Mutating a minibinder against a bacterial pathogenicity locus protein

Target, the bacterial protein named Pathogenicity locus (possibly one domain of it): MKTPKLDLEDSEKYLLKKAGITLPEITSYAPDELCIILKTTEQRAREINALVNFQNIPSIGPKFARDLIALGYYSLNQLKDKNGAELFDAHQQFIGTKTDPCVEDQFRLVVYYANNPGSNKQWWDFTSERKAYRGGSS

Starting minibinder: DEEDEDEEDYDDATKERFLQRLLARLGPGSPARARLTPENRRRFYALVQYMGPKDAIASMAEYLEQ

Computed backbone of the complex, before any changes:
Amino acid sequence: MKTPKLDLEDSEKYLLKKAGITLPEITSYAPDELCIILKTTEQRAREINALVNFQNIPSIGPKFARDLIALGYYSLNQLKDKNGAELFDAHQQFIGTKTDPCVEDQFRLVVYYANNPGSNKQWWDFTSERKAYRGGSS
Amino acid sequence: DEEDEDEEDYDDATKERFLQRLLARLGPGSPARARLTPENRRRFYALVQYMGPKDAIASMAEYLEQ
Repeated sequence: MKTPKLDLEDSEKYLLKKAGITLPEITSYAPDELCIILKTTEQRAREINALVNFQNIPSIGPKFARDLIALGYYSLNQLKDKNGAELFDAHQQFIGTKTDPCVEDQFRLVVYYANNPGSNKQWWDFTSERKAYRGGSS
Repeated sequence: DEEDEDEEDYDDATKERFLQRLLARLGPGSPARARLTPENRRRFYALVQYMGPKDAIASMAEYLEQ
């Protein structure tokens, strides 16, 4: 398991260290528990929890995790009934520009992972389905 | 290098540094270097933005070495 990038404030880092909690272990704490431990808001604790959980997904880094949160997603459960192509389209609309099609492969991956926890699939495992979908759609 | 992980957009000089790190990861005689086409370079730069450079380098190298 890789160490997640969380944009923690110095006080938050101190409180985690004082509690003996490593960054990967944050997944073991609910947001209401993190709120108490970190002496922070429920919203901030919810964001920290989401950042850790999303970064456990293969091919998913900190910038992508932040983009999921910006779209309003804080958990894998919220992604289970979503469509990766639609999420990618919403992302491009949100940022106001087009980005590389391989980013859609990452959105397809997170939806797949939400429905298949523990999967080892990577972004490139979704390229064929994306090309079939987009080629058929245009 | 840690500061590079936090950038949203990278200038051309910085992108070139990341590409050189990817090439170093592959190795000077690696057949995977031939697969670093213009399309795969474009993919790499997008992955750098969304995964961060360290993870994007590892991921792209694994993909190219298949």

Every structure and outcome below was computed, and none has been tested in the laboratory.

Round 1. The first mutation was Y63K, in helix 4 of the binder, where the tyrosine lay against the target's W123 and W124. Predicted binding was greatly reduced relative to the starting design, and the variant could not be placed on the target with confidence. A flexible, charged lysine is probably a poor substitute for a flat aromatic ring beside two tryptophans.

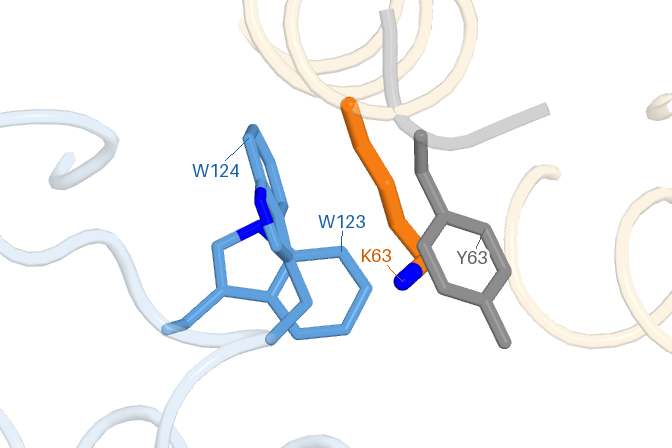
Y63K beside the target's W123 and W124, with the old side chain in gray, the new one in orange and target residues in blue. Dashes in these pictures mark polar contacts in a single prediction; some don't hold up in repeat predictions, and the text doesn't count them.

Round 2. R42W+S59M was tried on the starting design. The binder's R42, in helix 3, only grazed the target's D100, while its S59, in helix 4, made a hydrogen bond to the target's W123. The pair scored far below the start, with no reliable binding arrangement. Methionine lacks serine's hydroxyl and needs more room, which may have mattered, but the two mutations could not be judged separately here.

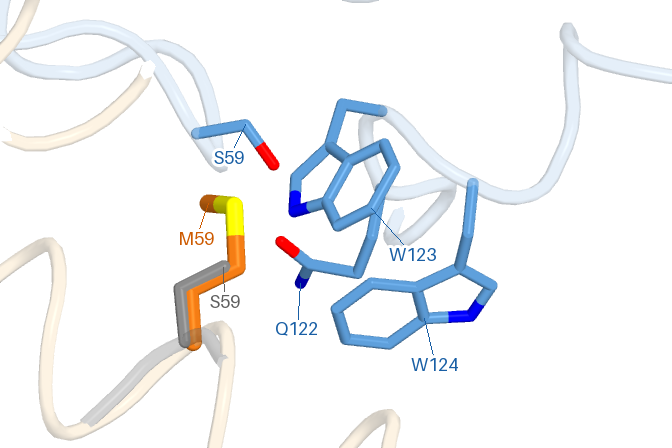
S59M, overlaid on the earlier pose, with the target's S59, Q122, W123 and W124.

Round 3. Next came Y50W+S59Q, again replacing the serine bonded to the target's W123. The binder's Y50, in helix 3, nestled against the target's F64, H91 and V103, hydrogen-bonded to H91 and made a backbone-to-backbone hydrogen bond with F64. The modelled interface deteriorated sharply, and the binder's position became uncertain. Both new residues can form hydrogen bonds, but both are larger than those they replaced, so either may have lacked the space or geometry to do so.

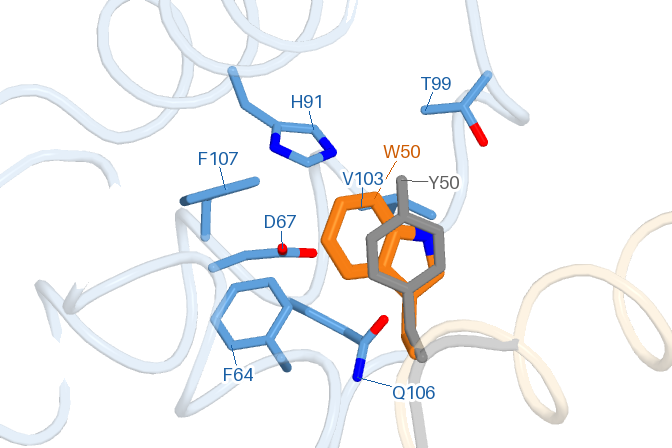
Y50W, overlaid on the earlier pose, among target residues including F64, H91 and V103.

Round 4. V48W enlarged a helix 3 residue of the binder that had no consistent contact with the target. It was predicted to be neutral and was not kept. The tryptophan stayed off the target too, which probably explains why its bulk was tolerated. Nearby, the binder's L47 and M51 picked up the target's Q106, and the backbone bond from Y50 moved from the target's F64 to G61, all without an evident benefit.

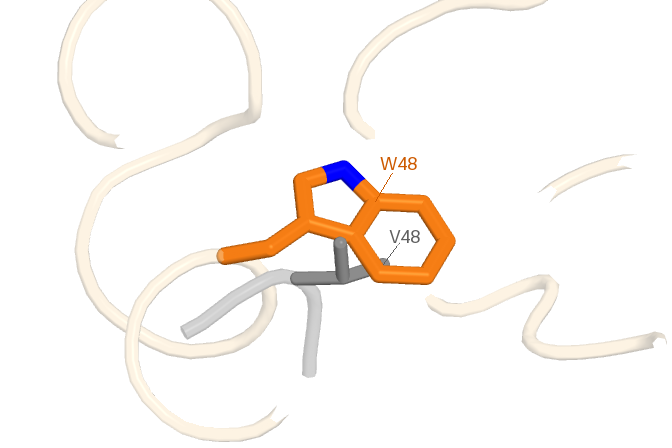
V48W, with no target residue near enough to be drawn.

Round 5. E2M+S59M combined a change in the binder's N-terminal loop, where E2 had no lasting target contact, with removal of the hydroxyl bonded to the target's W123. The modelled interaction got much weaker, and no dependable complex emerged. Since E2 lay outside the interface and round 2 also contained S59M, the serine replacement was the likelier cause, though it was not isolated.

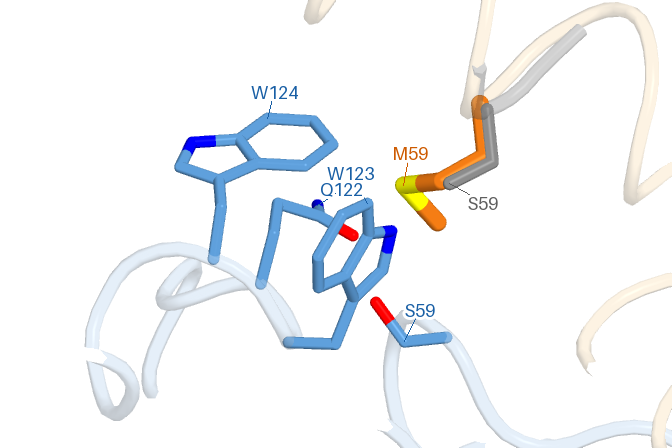
S59M on the earlier pose, near the target's S59, Q122, W123 and W124.

Round 6. In R43G+S59R, the binder's S59, partner of the target's W123, changed together with R43 in helix 3. That arginine rested on the target's C102 but also sat close to the like charges of the target's R130 and K131. The combination was predicted to be strongly deleterious, leaving the docking unresolved. Any relief from repulsion was apparently outweighed. Glycine gives up side-chain packing and tends to destabilize helices, and arginine is far larger than serine, so either mutation could have done harm.

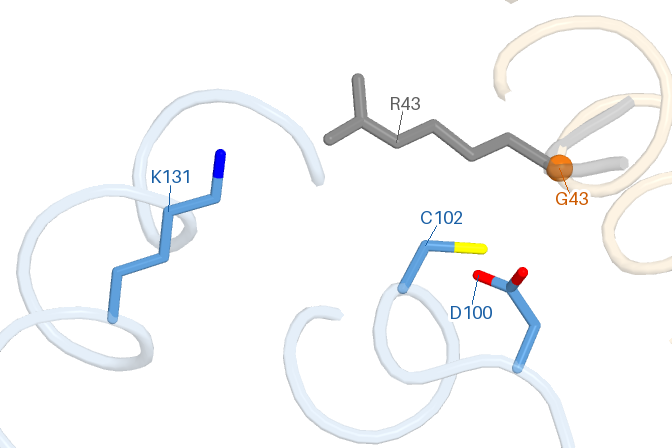
R43G, overlaid on the earlier pose, with the target's D100, C102 and K131.

Round 7. E8D shortened an acidic side chain in the binder's N-terminal loop that had no regular partner on the target. Predicted binding was essentially unchanged, so the starting design stayed in place. The aspartate did touch the target's K63, but a single contact from a presumably mobile loop seemed to count for little.

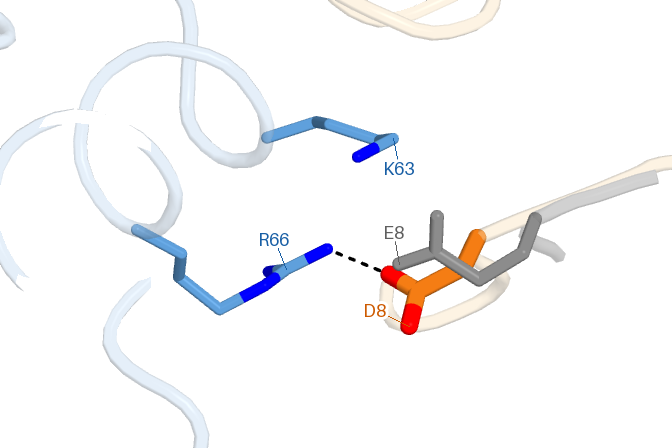
E8D near the target's K63 and R66.

Round 8. S59F+E62P altered two residues of the binder's helix 4: the serine hydrogen-bonded to the target's W123 and a glutamate leaning on the target's W124. This variant scored far below the start and had no well-defined place on the target. Phenylalanine is bulky and has no hydroxyl, while proline lacks the backbone NH needed for helical hydrogen bonding. Either could have disturbed the way this helix met the tryptophans.

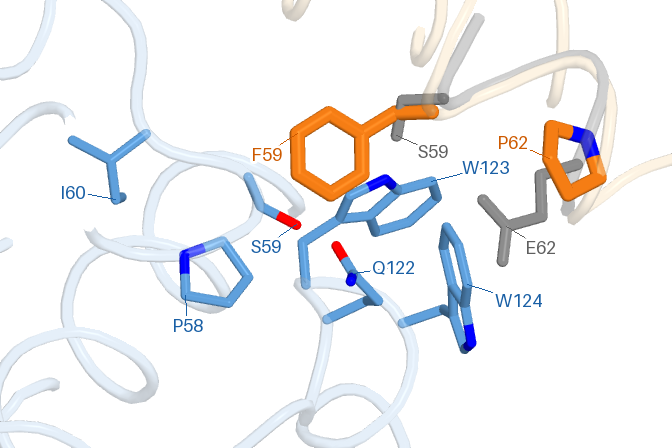
S59F+E62P, overlaid on the earlier pose, with target residues including W123 and W124.

Round 9. Y50W was now made alone, replacing the binder tyrosine that touched the target's F64, H91 and V103 and hydrogen-bonded to H91. The modelled interface deteriorated, though less than in round 3, and its arrangement was again uncertain. Aromatic character was evidently not enough: the site probably suited tyrosine's size and the position of its hydroxyl. The larger loss in round 3 suggested that S59Q had added a cost of its own.

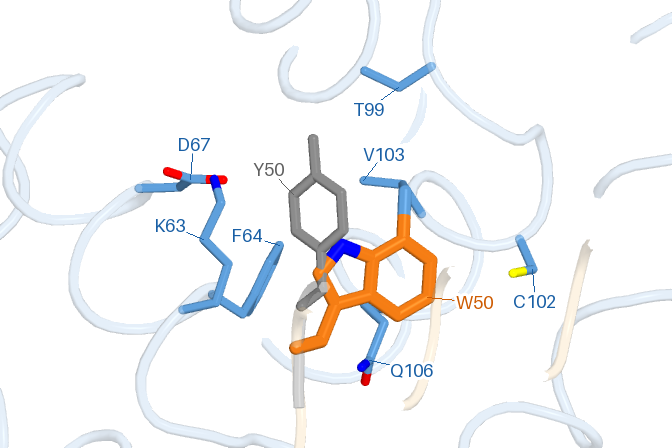
Y50W among target residues including K63, F64, V103 and Q106.

Round 10. R42L+Q66R changed the binder arginine that brushed the target's D100 and the binder's last residue, which lay on the target's W124. The pair scored about level with the start and was not carried forward. L42 still only skimmed D100, and the binder's new R66 still lay on W124. Meanwhile the binder's R43 gained a salt bridge to D100 and no longer sat near the target's K131. Both mutated positions appeared to be peripheral, although opposing effects could have cancelled.

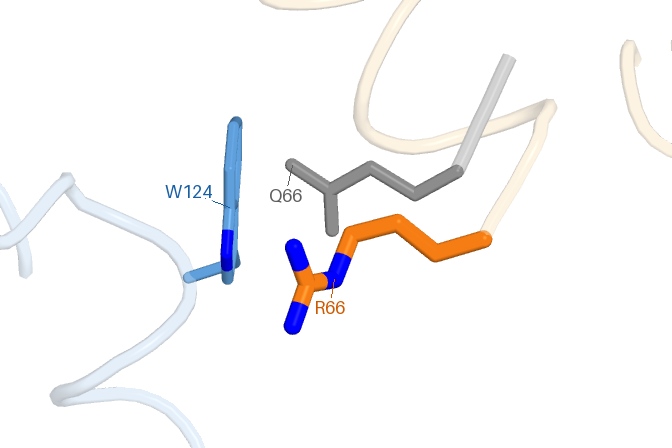
Q66R beside the target's W124.

Round 11. D6S+R42K replaced a binder loop aspartate with no stable target contact and, once more, the arginine at the fringe of the target's D100. Predicted binding was reduced, and the model was unsure where the binder sat. The contacts do not explain this result, since neither old residue touched much and lysine retains arginine's positive charge.

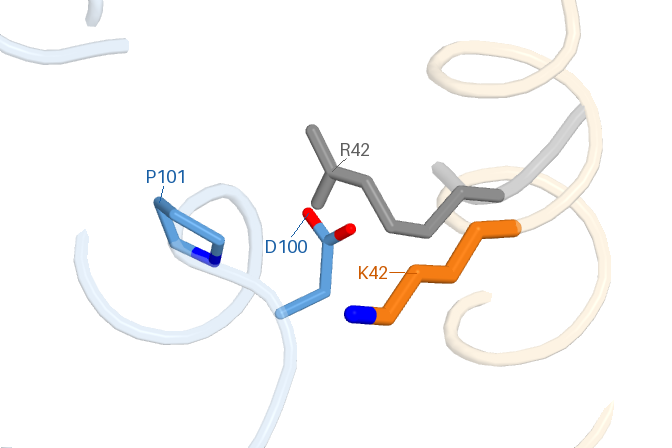
R42K near the target's D100 and P101.

Round 12. E5V+Y63R changed a binder loop residue that lightly touched the target's K5, along with the tyrosine lying on the target's W123 and W124. The modelled interaction became much weaker, with no trustworthy placement. Arginine can stack on tryptophan, but the resemblance to round 1 suggested that it could not stand in for this ring. A contribution from E5V could not be excluded.

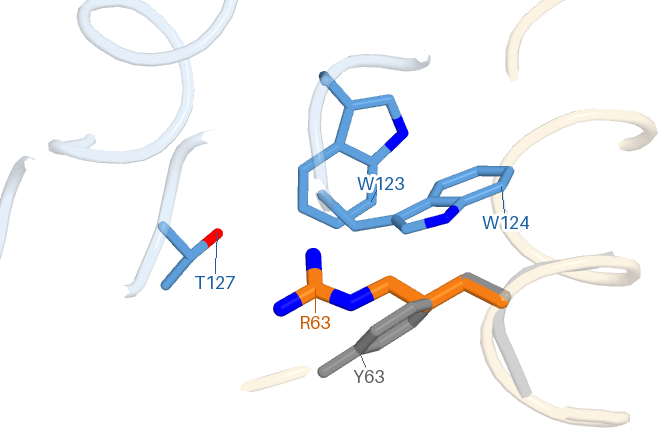
Y63R, overlaid on the earlier pose, with the target's W123, W124 and T127.

Round 13. G52T added a side chain in the loop between the binder's helices 3 and 4, where glycine had made no persistent target contact. The modelled interface improved greatly, and this became the best design so far. The threonine itself made only glancing contact with the target's K2, G61 and P62. However, the binder's Y50 gained a hydrogen bond to the target's K63 and moved its backbone bond from F64 to G61, while the binder's L47 reached the target's Q106. Threonine restricts the backbone more than glycine does, so it may have steadied the loop and seated its neighbors better. The G61 and Q106 contacts had also appeared in round 4 without benefit, so they were unlikely to be the whole explanation.

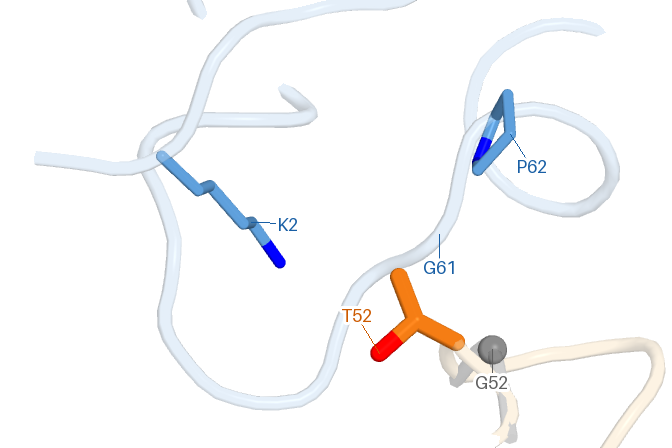
G52T with the target's K2, G61 and P62, the old binder overlaid on the new pose.

Round 14. M51Y+Y63V was made on the G52T design. The binder's M51, in the loop after helix 3, touched the target's S59, and its Y63 rested on the target's W123 and W124. The variant scored far below the best design so far and could not be docked reliably. Valine is hydrophobic but offers much less surface than a ring, and a rigid tyrosine may not have fitted where flexible methionine did. Their separate effects remained unknown.

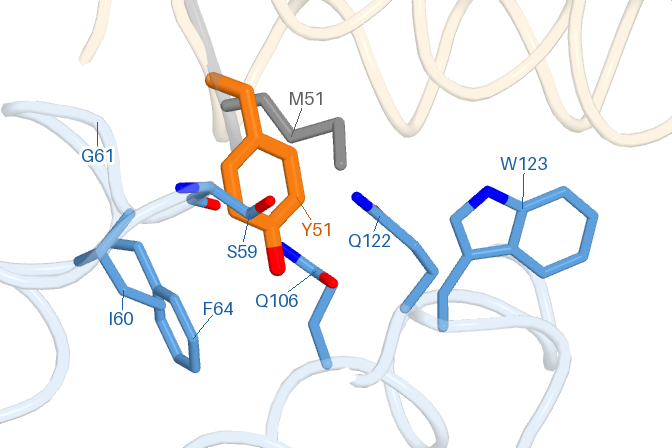
M51Y, overlaid on the earlier pose, among target residues including S59, Q106 and W123.

Round 15. Y63A, also on the G52T design, trimmed the binder's ring against the target's W123 and W124 to a methyl group. It was predicted to be highly deleterious. Alanine still touched both tryptophans, but the binder lost the L47 contact with the target's Q106 and the Y50 hydrogen bond to the target's K63. Gains elsewhere, including a salt bridge from the binder's R43 to the target's D100, did not compensate. Because alanine adds no charge and favors helices, the simplest inference was that the broad aromatic surface mattered, consistent with the lysine, arginine and valine variants.

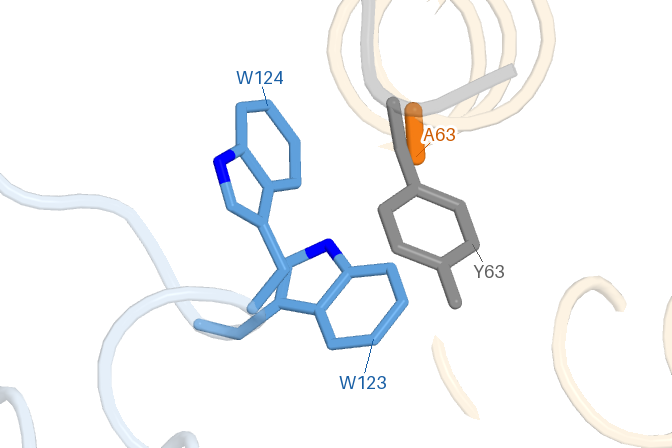
Y63A beside the target's W123 and W124.

Round 16. Y50R+M51A changed adjacent binder residues. Y50 by now touched the target's K63, F64, H91 and V103, with hydrogen bonds to K63, H91 and the G61 backbone, while M51 contacted the target's S59. Predicted binding was severely reduced from that of the G52T design, and the binder's location was in doubt. Arginine would replace a well-fitted ring with a positive charge near the target's K63, and alanine would remove packing. Either might account for the loss.

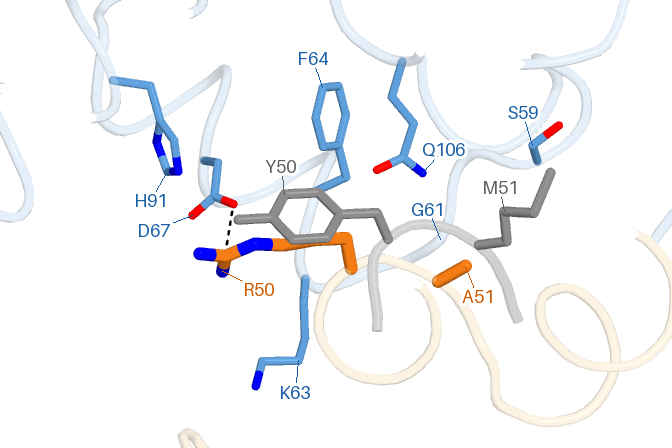
Y50R+M51A among target residues including S59, K63, F64 and H91.

Round 17. E8D+D55E shortened one acidic binder residue and lengthened another. In the G52T design, E8 touched the target's K63 and R66 and formed a salt bridge with R66, while D55, in helix 4, formed one with the target's K2. The pair was predicted to be beneficial, and both mutations joined G52T in the best design so far. D8 kept only its salt bridge. E55 kept its bridge too, while settling against the target's K2 and S59 and hydrogen-bonding to the backbone of that serine. The binder's M51 gained contact with the target's W123, and its M60 lost it. Glutamate's extra reach was a plausible reason for the gain, especially as E8D had been neutral in round 7, but D55E was never tested alone.

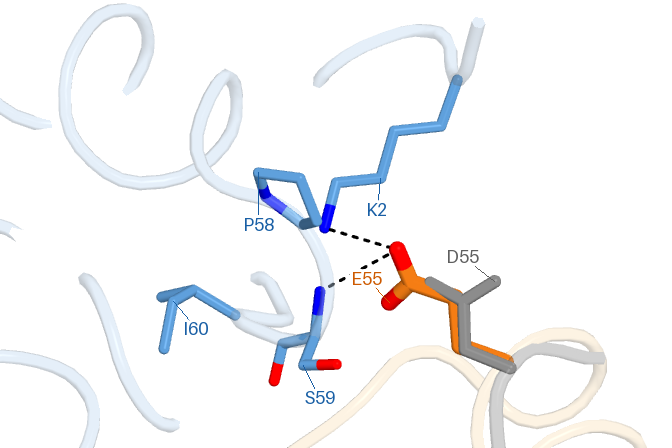
D55E with the target's K2, P58, S59 and I60.

Round 18. S59M was made by itself on the round 17 design, replacing the binder serine that hydrogen-bonded to the target's W123. The modelled interaction got far weaker, and no convincing complex was found. This isolated a mutation previously seen only in pairs. Every variant with methionine, glutamine, arginine or phenylalanine here had fared poorly, suggesting a need for a small hydrogen-bonding residue, although crowding and loss of the bond could not be told apart.

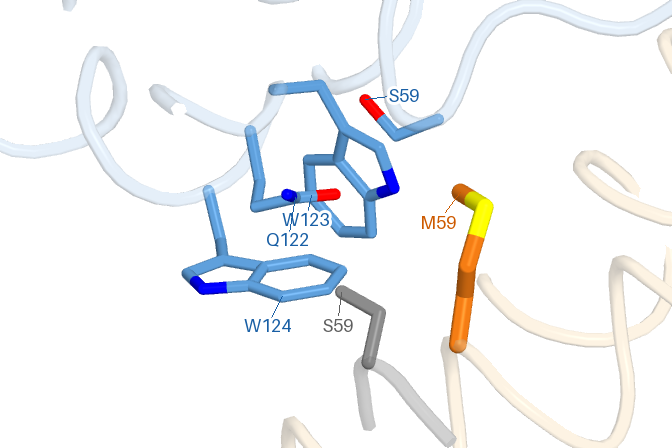
S59M with the target's S59, Q122, W123 and W124.

The best design overall was that of round 17, carrying E8D+G52T+D55E. It scored far above the start, and its interface was predicted with confidence.

Final sequence: DEEDEDEDDYDDATKERFLQRLLARLGPGSPARARLTPENRRRFYALVQYMTPKEAIASMAEYLEQ

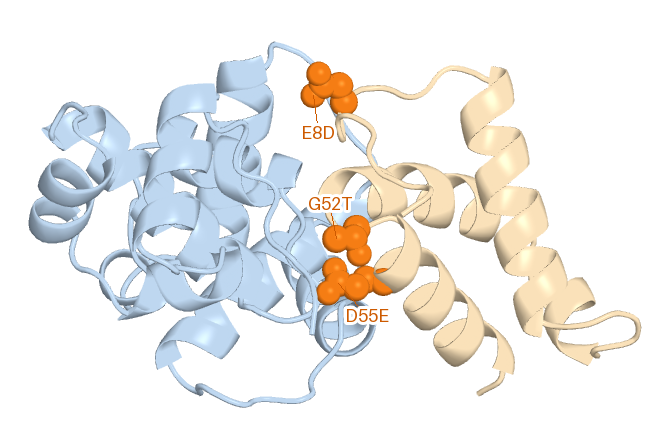
The whole final complex, with the target in pale blue, the binder in pale orange and the side chains that differ from the start as orange spheres.

For this target, the predictions favor two aromatic anchors on the binder: tyrosine at 50, fitted among the target's K63, F64, H91 and V103, and tyrosine at 63, against the target's W123 and W124. They also favor a small serine at binder position 59, hydrogen-bonded to W123. The binder's L47 and M51 supplied further nonpolar packing around the target's Q106 and W123, though neither was mutated alone.

Around this core, the models favor threonine over glycine at binder position 52 and acidic residues facing the target's K2 and R66, with glutamate at 55 probably preferable to aspartate. They argue against tryptophan and probably arginine at 50, small or positively charged residues at 63, and larger side chains at 59. Glycine at 43 and proline at 62 are also suspect, on the weaker evidence of paired mutations.